Minibinder variants against human galectin-related protein

Target, human galectin-related protein: AGSVADSDAVVKLDDGHLNNSLSSPVQADVYFPRLIVPFCGHIKGGMRPGKKVLVMGIVDLNPESFAISLTCGDSEDPPADVAIELKAVFTDRQLLRNSCISGERGEEQSAIPYFPFIPDQPFRVEILCEHPRFRVFVDGHQLFDFYHRIQTLSAIDTIKINGDLQITKLG

Starting binder: LRIRFPADIEEGAKILSSSAYLDEDGEIKVIIVKFIDKNGIERKAEFERDEDEEGVYIFKRDI

Co-folded model of the target and the binder:
Amino acid sequence: AGSVADSDAVVKLDDGHLNNSLSSPVQADVYFPRLIVPFCGHIKGGMRPGKKVLVMGIVDLNPESFAISLTCGDSEDPPADVAIELKAVFTDRQLLRNSCISGERGEEQSAIPYFPFIPDQPFRVEILCEHPRFRVFVDGHQLFDFYHRIQTLSAIDTIKINGDLQITKLG
Amino acid sequence: LRIRFPADIEEGAKILSSSAYLDEDGEIKVIIVKFIDKNGIERKAEFERDEDEEGVYIFKRDI
Repeated sequence: AGSVADSDAVVKLDDGHLNNSLSSPVQADVYFPRLIVPFCGHIKGGMRPGKKVLVMGIVDLNPESFAISLTCGDSEDPPADVAIELKAVFTDRQLLRNSCISGERGEEQSAIPYFPFIPDQPFRVEILCEHPRFRVFVDGHQLFDFYHRIQTLSAIDTIKINGDLQITKLG
Repeated sequence: LRIRFPADIEEGAKILSSSAYLDEDGEIKVIIVKFIDKNGIERKAEFERDEDEEGVYIFKRDI
């Protein structure tokens, strides 16, 4: 048995003989090469000095913004503490980062040497955890650091990714 | 990364979100996809890393 899905444009008359076997798809699995955004990943053991988180993706064709965050769990109510949220804003070409601890956002930082994300292009983001700070790299170049506001690094065990991108690799 | 969906699950489904469990080395062990099936029912499917093909995650069960 099989199910049949007709490729309505393709097959037709035969005559040759191109009949049934060419136009009848067998039920075949589909490979999806992306993780679906919004995305939430649990990192066993959380962060620690020396640990690096890798996010590779492709910026959408007409992006407005996206965010990559490291959080303490994934609770929505009350909202999980956010150790660092990295937000790319394409209209202003800003790369904003901040924390949100017990519902209160900290001081936002925005200084960067250049805006590294290009619509419709792949990117590689690496977040390296060191004793005093995160260091954030895009395409191999450090864009900024962010001193820890949550000191219990092992509690930072969740990565959330939302917005106008597709994720191609996470590690 | 490649997530292998059985054809009957992917057909007609609207994927809402995904999540994953990573080990201490950064390897994804489990992927969970939340979706609305063709009958309008919200469901979750669990995918586990394939033992033979690197970077491939195969459907294991609804949860």

All structures and changes in binding described here were predicted by a computational model, and none was measured.

Step 1. The mutation R2→L replaced an arginine in the binder's first strand that rested against target Y31. Predicted affinity was essentially unchanged, and the starting sequence remained the working design. The leucine kept the contact with Y31 and also reached target P33, which suggested that this patch accepted a nonpolar side chain and had no need of the charge.

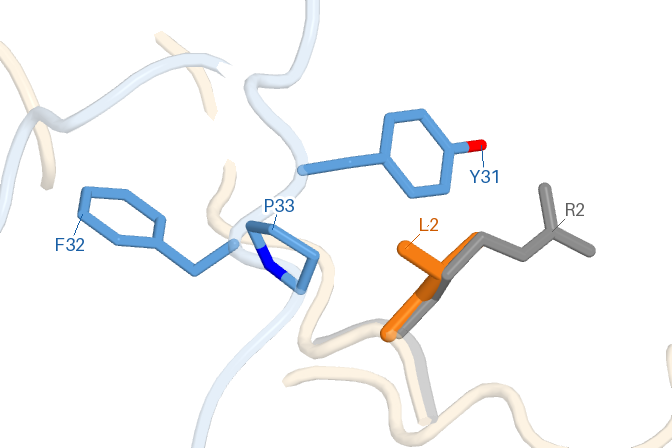
R2→L beside target Y31, F32 and P33, with the old binder laid onto the new pose; the old side chain is gray, the new one orange and target residues blue. Only one of the repeated predictions is pictured each time, with dashes for its possible hydrogen bonds; a bond that most other predictions lack is treated as absent in the text.

Step 2. R4→Y and E24→Q were made together. Binder R4, in the first strand, had formed a salt bridge with target D29 and a hydrogen bond with Y31, while loop residue E24 lay against target K44 and shared a backbone hydrogen bond with K51. The variant ranked level with the working design and was set aside. Glutamine preserved the contacts of E24, and tyrosine still touched D29 and Y31 without the polar bonds. Packing by the ring may have made up for their loss.

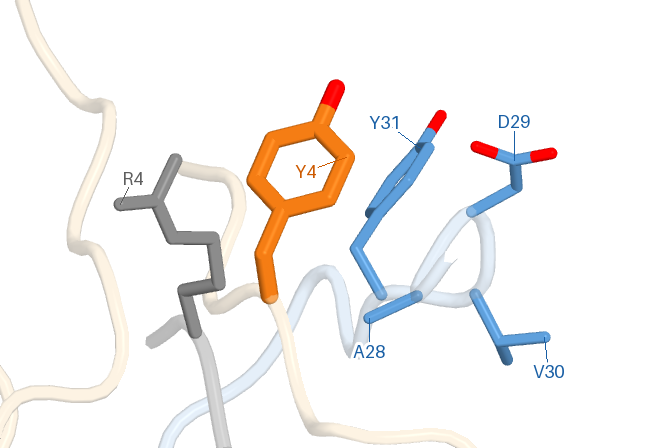
R4→Y with target A28, D29, V30 and Y31.

Step 3. S18→I in the second strand was paired with I31→F in the third. The serine had hydrogen-bonded to the backbone of target I36 and paired through its own backbone with P38 and C40; the isoleucine had touched target L35. Predicted affinity decreased sharply, and both mutations were dropped. The variant could not be placed reliably on the target, so its contacts were uncertain. Loss of the hydroxyl or crowding by either larger side chain might have disrupted the strand pairing.

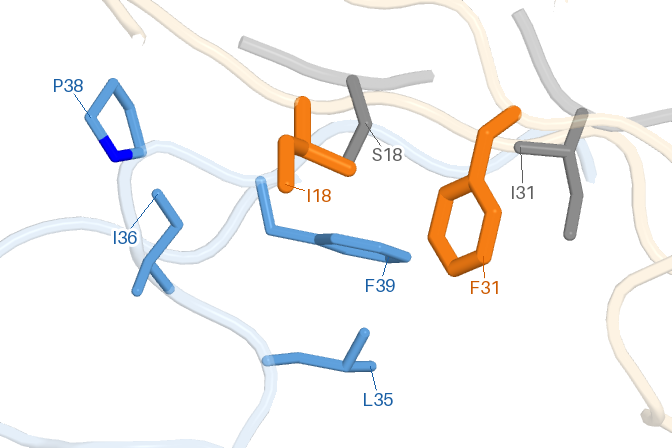
S18→I and I31→F with target L35, I36, P38 and F39.

Step 4. I3→M altered a first-strand residue whose backbone was hydrogen-bonded to that of target F32. The variant was expected to bind about as well as the working design and was not kept. Methionine made the same bond, plausibly because a main-chain interaction depended little on this exchange of nonpolar side chains.

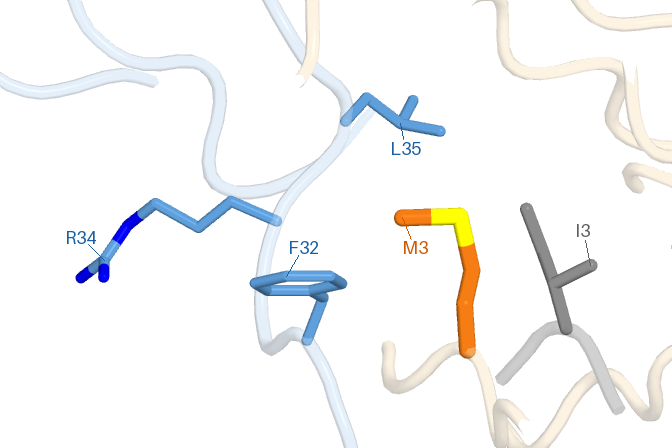
I3→M near target F32, R34 and L35.

Step 5. R2→L returned alongside G26→N. Binder R2 had rested on target Y31, and the loop glycine had only grazed target K51, L170 and G171. Predicted affinity increased, and the double mutant became the working design. L2 again met Y31 and P33, while N26 lay against G171 and hydrogen-bonded to K51 and the backbones of target K52 and G171. Since R2→L alone had been neutral, the gain probably came from the asparagine, whose amide offered bonds that glycine could not.

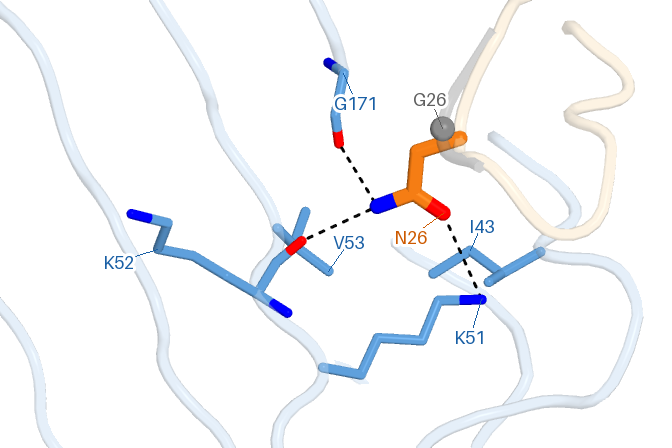
G26→N among target I43, K51, K52, V53 and G171.

Step 6. I3→M was combined with E10→P. Binder I3 had paired with the backbone of target F32, and E10, in a loop, had touched target V30. This variant ranked slightly lower and was discarded. The binder shifted: P10 met target S3 and V4, M3 lay against V30 and F32, and binder L1 left target R34 and L35. Proline may have constrained the loop unfavorably, although its effect was not tested alone.

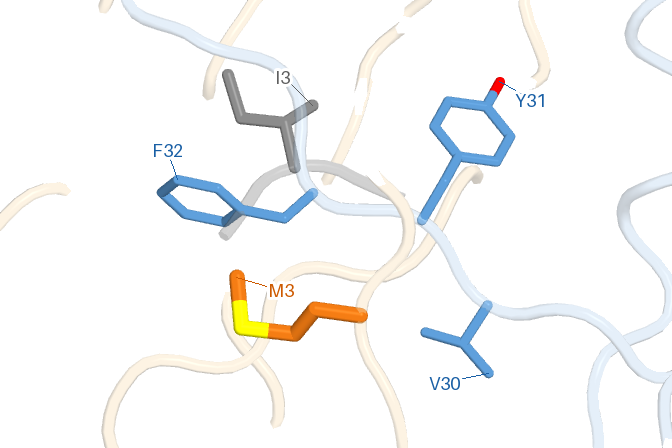
I3→M with target V30, Y31 and F32, the old binder laid onto the new pose.

Step 7. S19→M lengthened a second-strand side chain that sat against target C40. The result was expected to be a weaker binder, so the serine stayed. Methionine touched target H42 instead of C40, and binder E24 gained a salt bridge to target K44. A long nonpolar chain may have been a poor match for a site bordered by histidine.

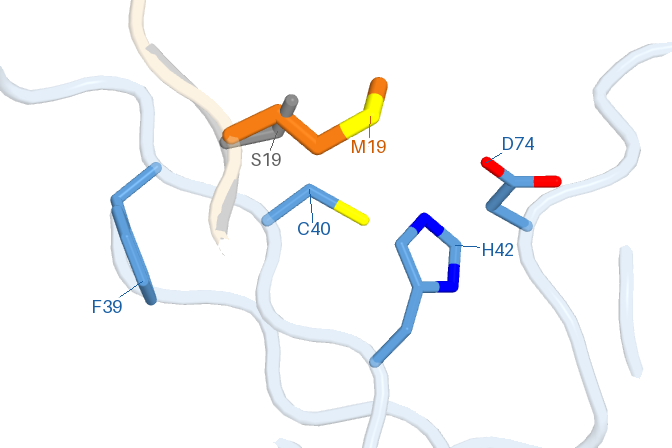
S19→M beside target F39, C40, H42 and D74.

Step 8. I3→L and S17→I changed the residue paired with target F32 and a second-strand serine resting on target P38. Predicted affinity was far lower, and neither mutation was retained. The first strand slipped out of register, with binder L3 now bonded to target V30 and binder L1 to F32, while I17 touched F32 in place of P38. The displacement probably explained the loss, but could not be assigned to one mutation.

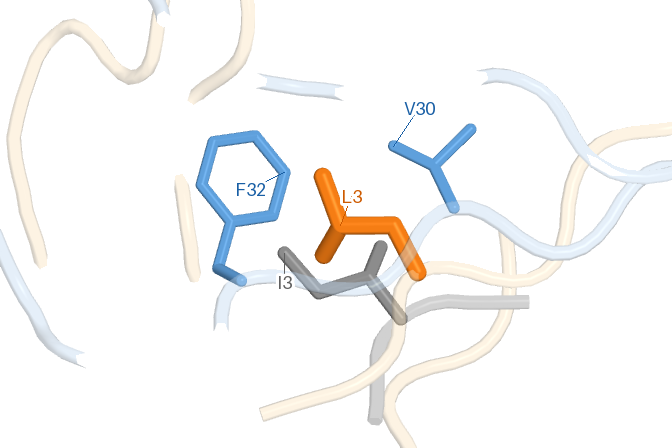
I3→L with target V30 and F32, the old binder overlaid on the new pose.

Step 9. E10→A shortened the loop residue touching target V30, and S19→E replaced the serine next to target C40. The pair ranked higher, and both entered the working design. Alanine still reached V30. Glutamate kept the C40 contact and both touched and hydrogen-bonded to target H42, despite the nearby negative charge of target D74. Its polar end may have suited the histidine better than methionine had, though trimming E10 could also have supplied the gain.

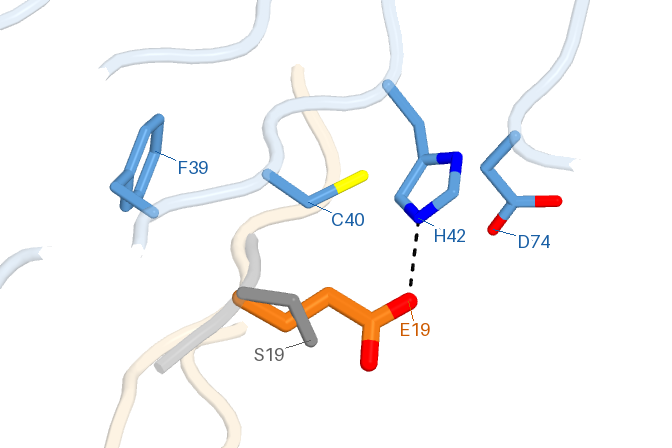
S19→E beside target F39, C40, H42 and D74.

Step 10. I3→M was tried alone in this background, where the isoleucine still paired with target F32. Predicted affinity held about steady, leaving the working design as it was. The backbone bond survived, and scattered gains and losses of contact elsewhere appeared to offset one another.

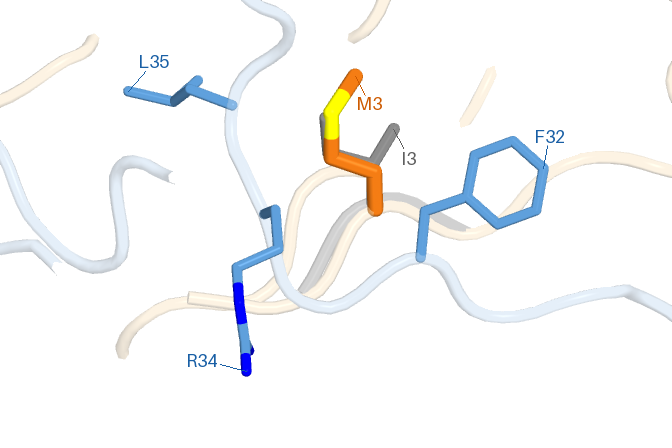
I3→M with target F32, R34 and L35.

Step 11. I3→M, at the position paired with target F32, was next joined by I15→P, which replaced a second-strand isoleucine lying against target F32 and I36. The ranking hardly moved, and the pair was not adopted. M3 kept its backbone bond and added packing against F32, while P15 touched target S3, F32 and I36. Either both mutations were neutral or their effects cancelled.

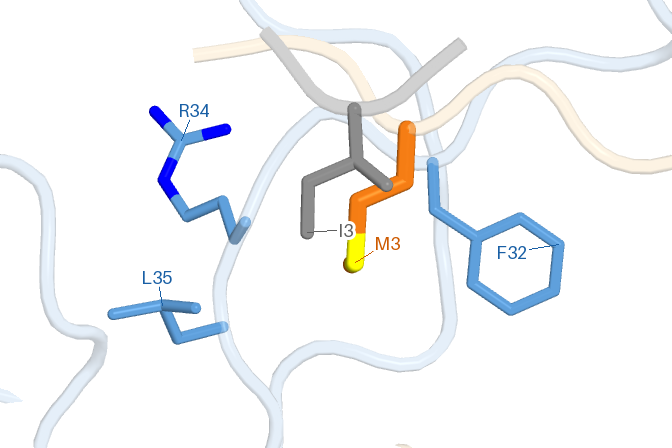
I3→M alongside target F32, R34 and L35.

Step 12. I15→P was made by itself, removing the same isoleucine from target F32 and I36. This variant was expected to be a stronger binder and became the working design. Proline touched only I36, but binder S18 and V33 also settled against that residue, and binder R4 regained its hydrogen bond to target Y31. The rigid ring may have favored a closer fit around I36. Comparison with step 11 suggested that M3 had masked this benefit.

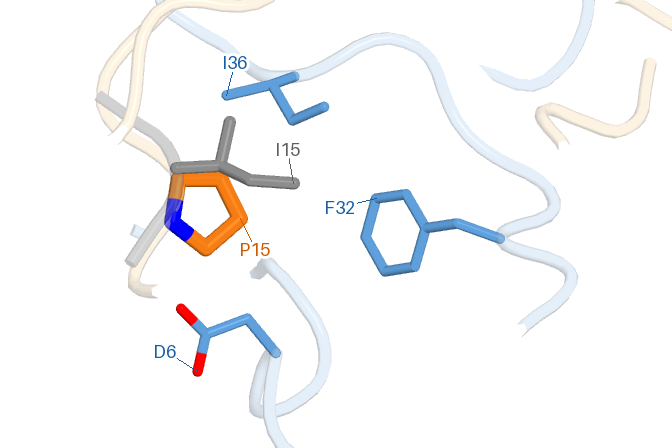
I15→P with target D6, F32 and I36.

Step 13. L1→M was combined with I3→M. The binder's terminal leucine had lain against target R34 and L35, and I3 had paired with target F32. Predicted affinity decreased, and the working design stood. M1 retained only L35, M3 added packing against F32, and binder A7 lost its contacts with target Q27 and D29. As M3 had already seemed unfavorable alongside P15, the loss could not be attributed to M1 alone.

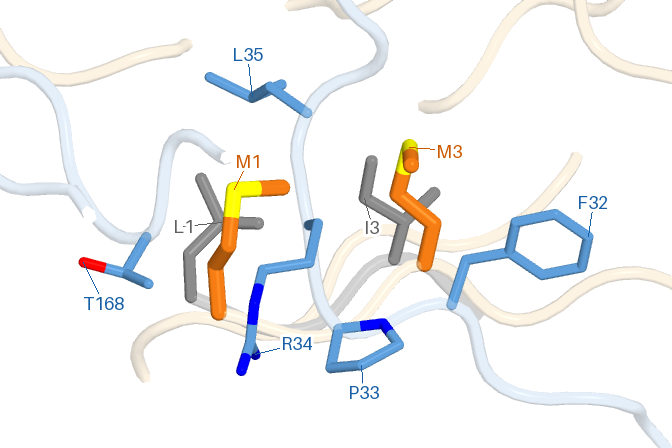
L1→M and I3→M with target F32, P33, R34, L35 and T168.

Step 14. L2→Y put an aromatic ring where the binder's leucine met target Y31 and P33. There was no appreciable change in predicted affinity, and leucine was kept. Tyrosine touched the same residues, consistent with a position tolerant of quite different side chains.

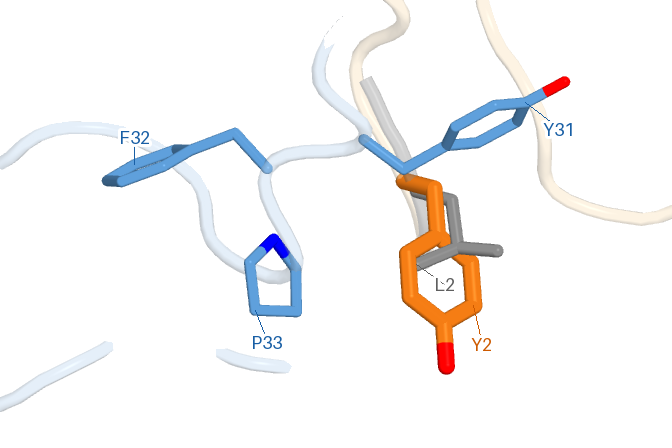
L2→Y beside target Y31, F32 and P33.

The best design overall was that of step 12, carrying R2→L, E10→A, I15→P, S19→E and G26→N. It ranked far higher than the start, and its interface was predicted with confidence.

Final binder: LLIRFPADIAEGAKPLSSEAYLDEDNEIKVIIVKFIDKNGIERKAEFERDEDEEGVYIFKRDI

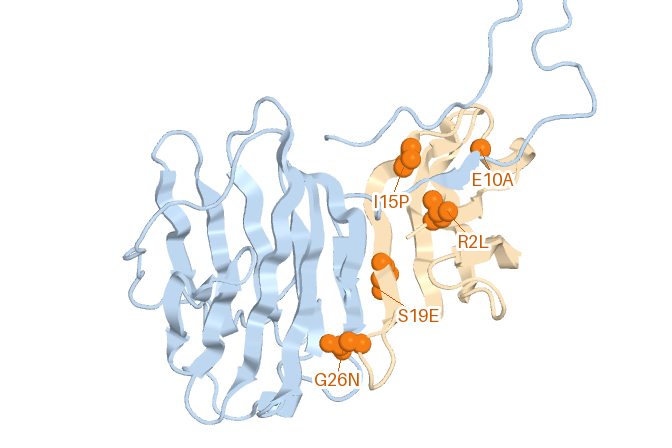
The whole final complex, with the target pale blue, the binder pale orange and side chains that differ from the start as orange spheres.

The predictions favored a binder anchored by backbone pairing: binder I3 and F5 with target F32 and V30, and binder S18, A20 and L22 along the target stretch from I36 to H42. Nonpolar side chains supported this frame, with binder L1, I28 and I31 on target L35, and P15 and V33 on target I36. The best-supported preferences were proline at binder position 15, with isoleucine retained at 3, and asparagine at 26 to bond with the target backbone at K52 and G171. A hydrogen-bonding glutamate at 19 was favored jointly with a small alanine at 10, whereas position 2 accepted arginine, leucine or tyrosine.

The predictions disfavored methionine at binder position 19, and at 3 once P15 was present, with or without M1. Proline at 10 with M3 carried a slight cost. The combinations most to be avoided, S18→I with I31→F and I3→L with S17→I, each put a bulky branched residue in place of a second-strand serine and unsettled the modelled pose.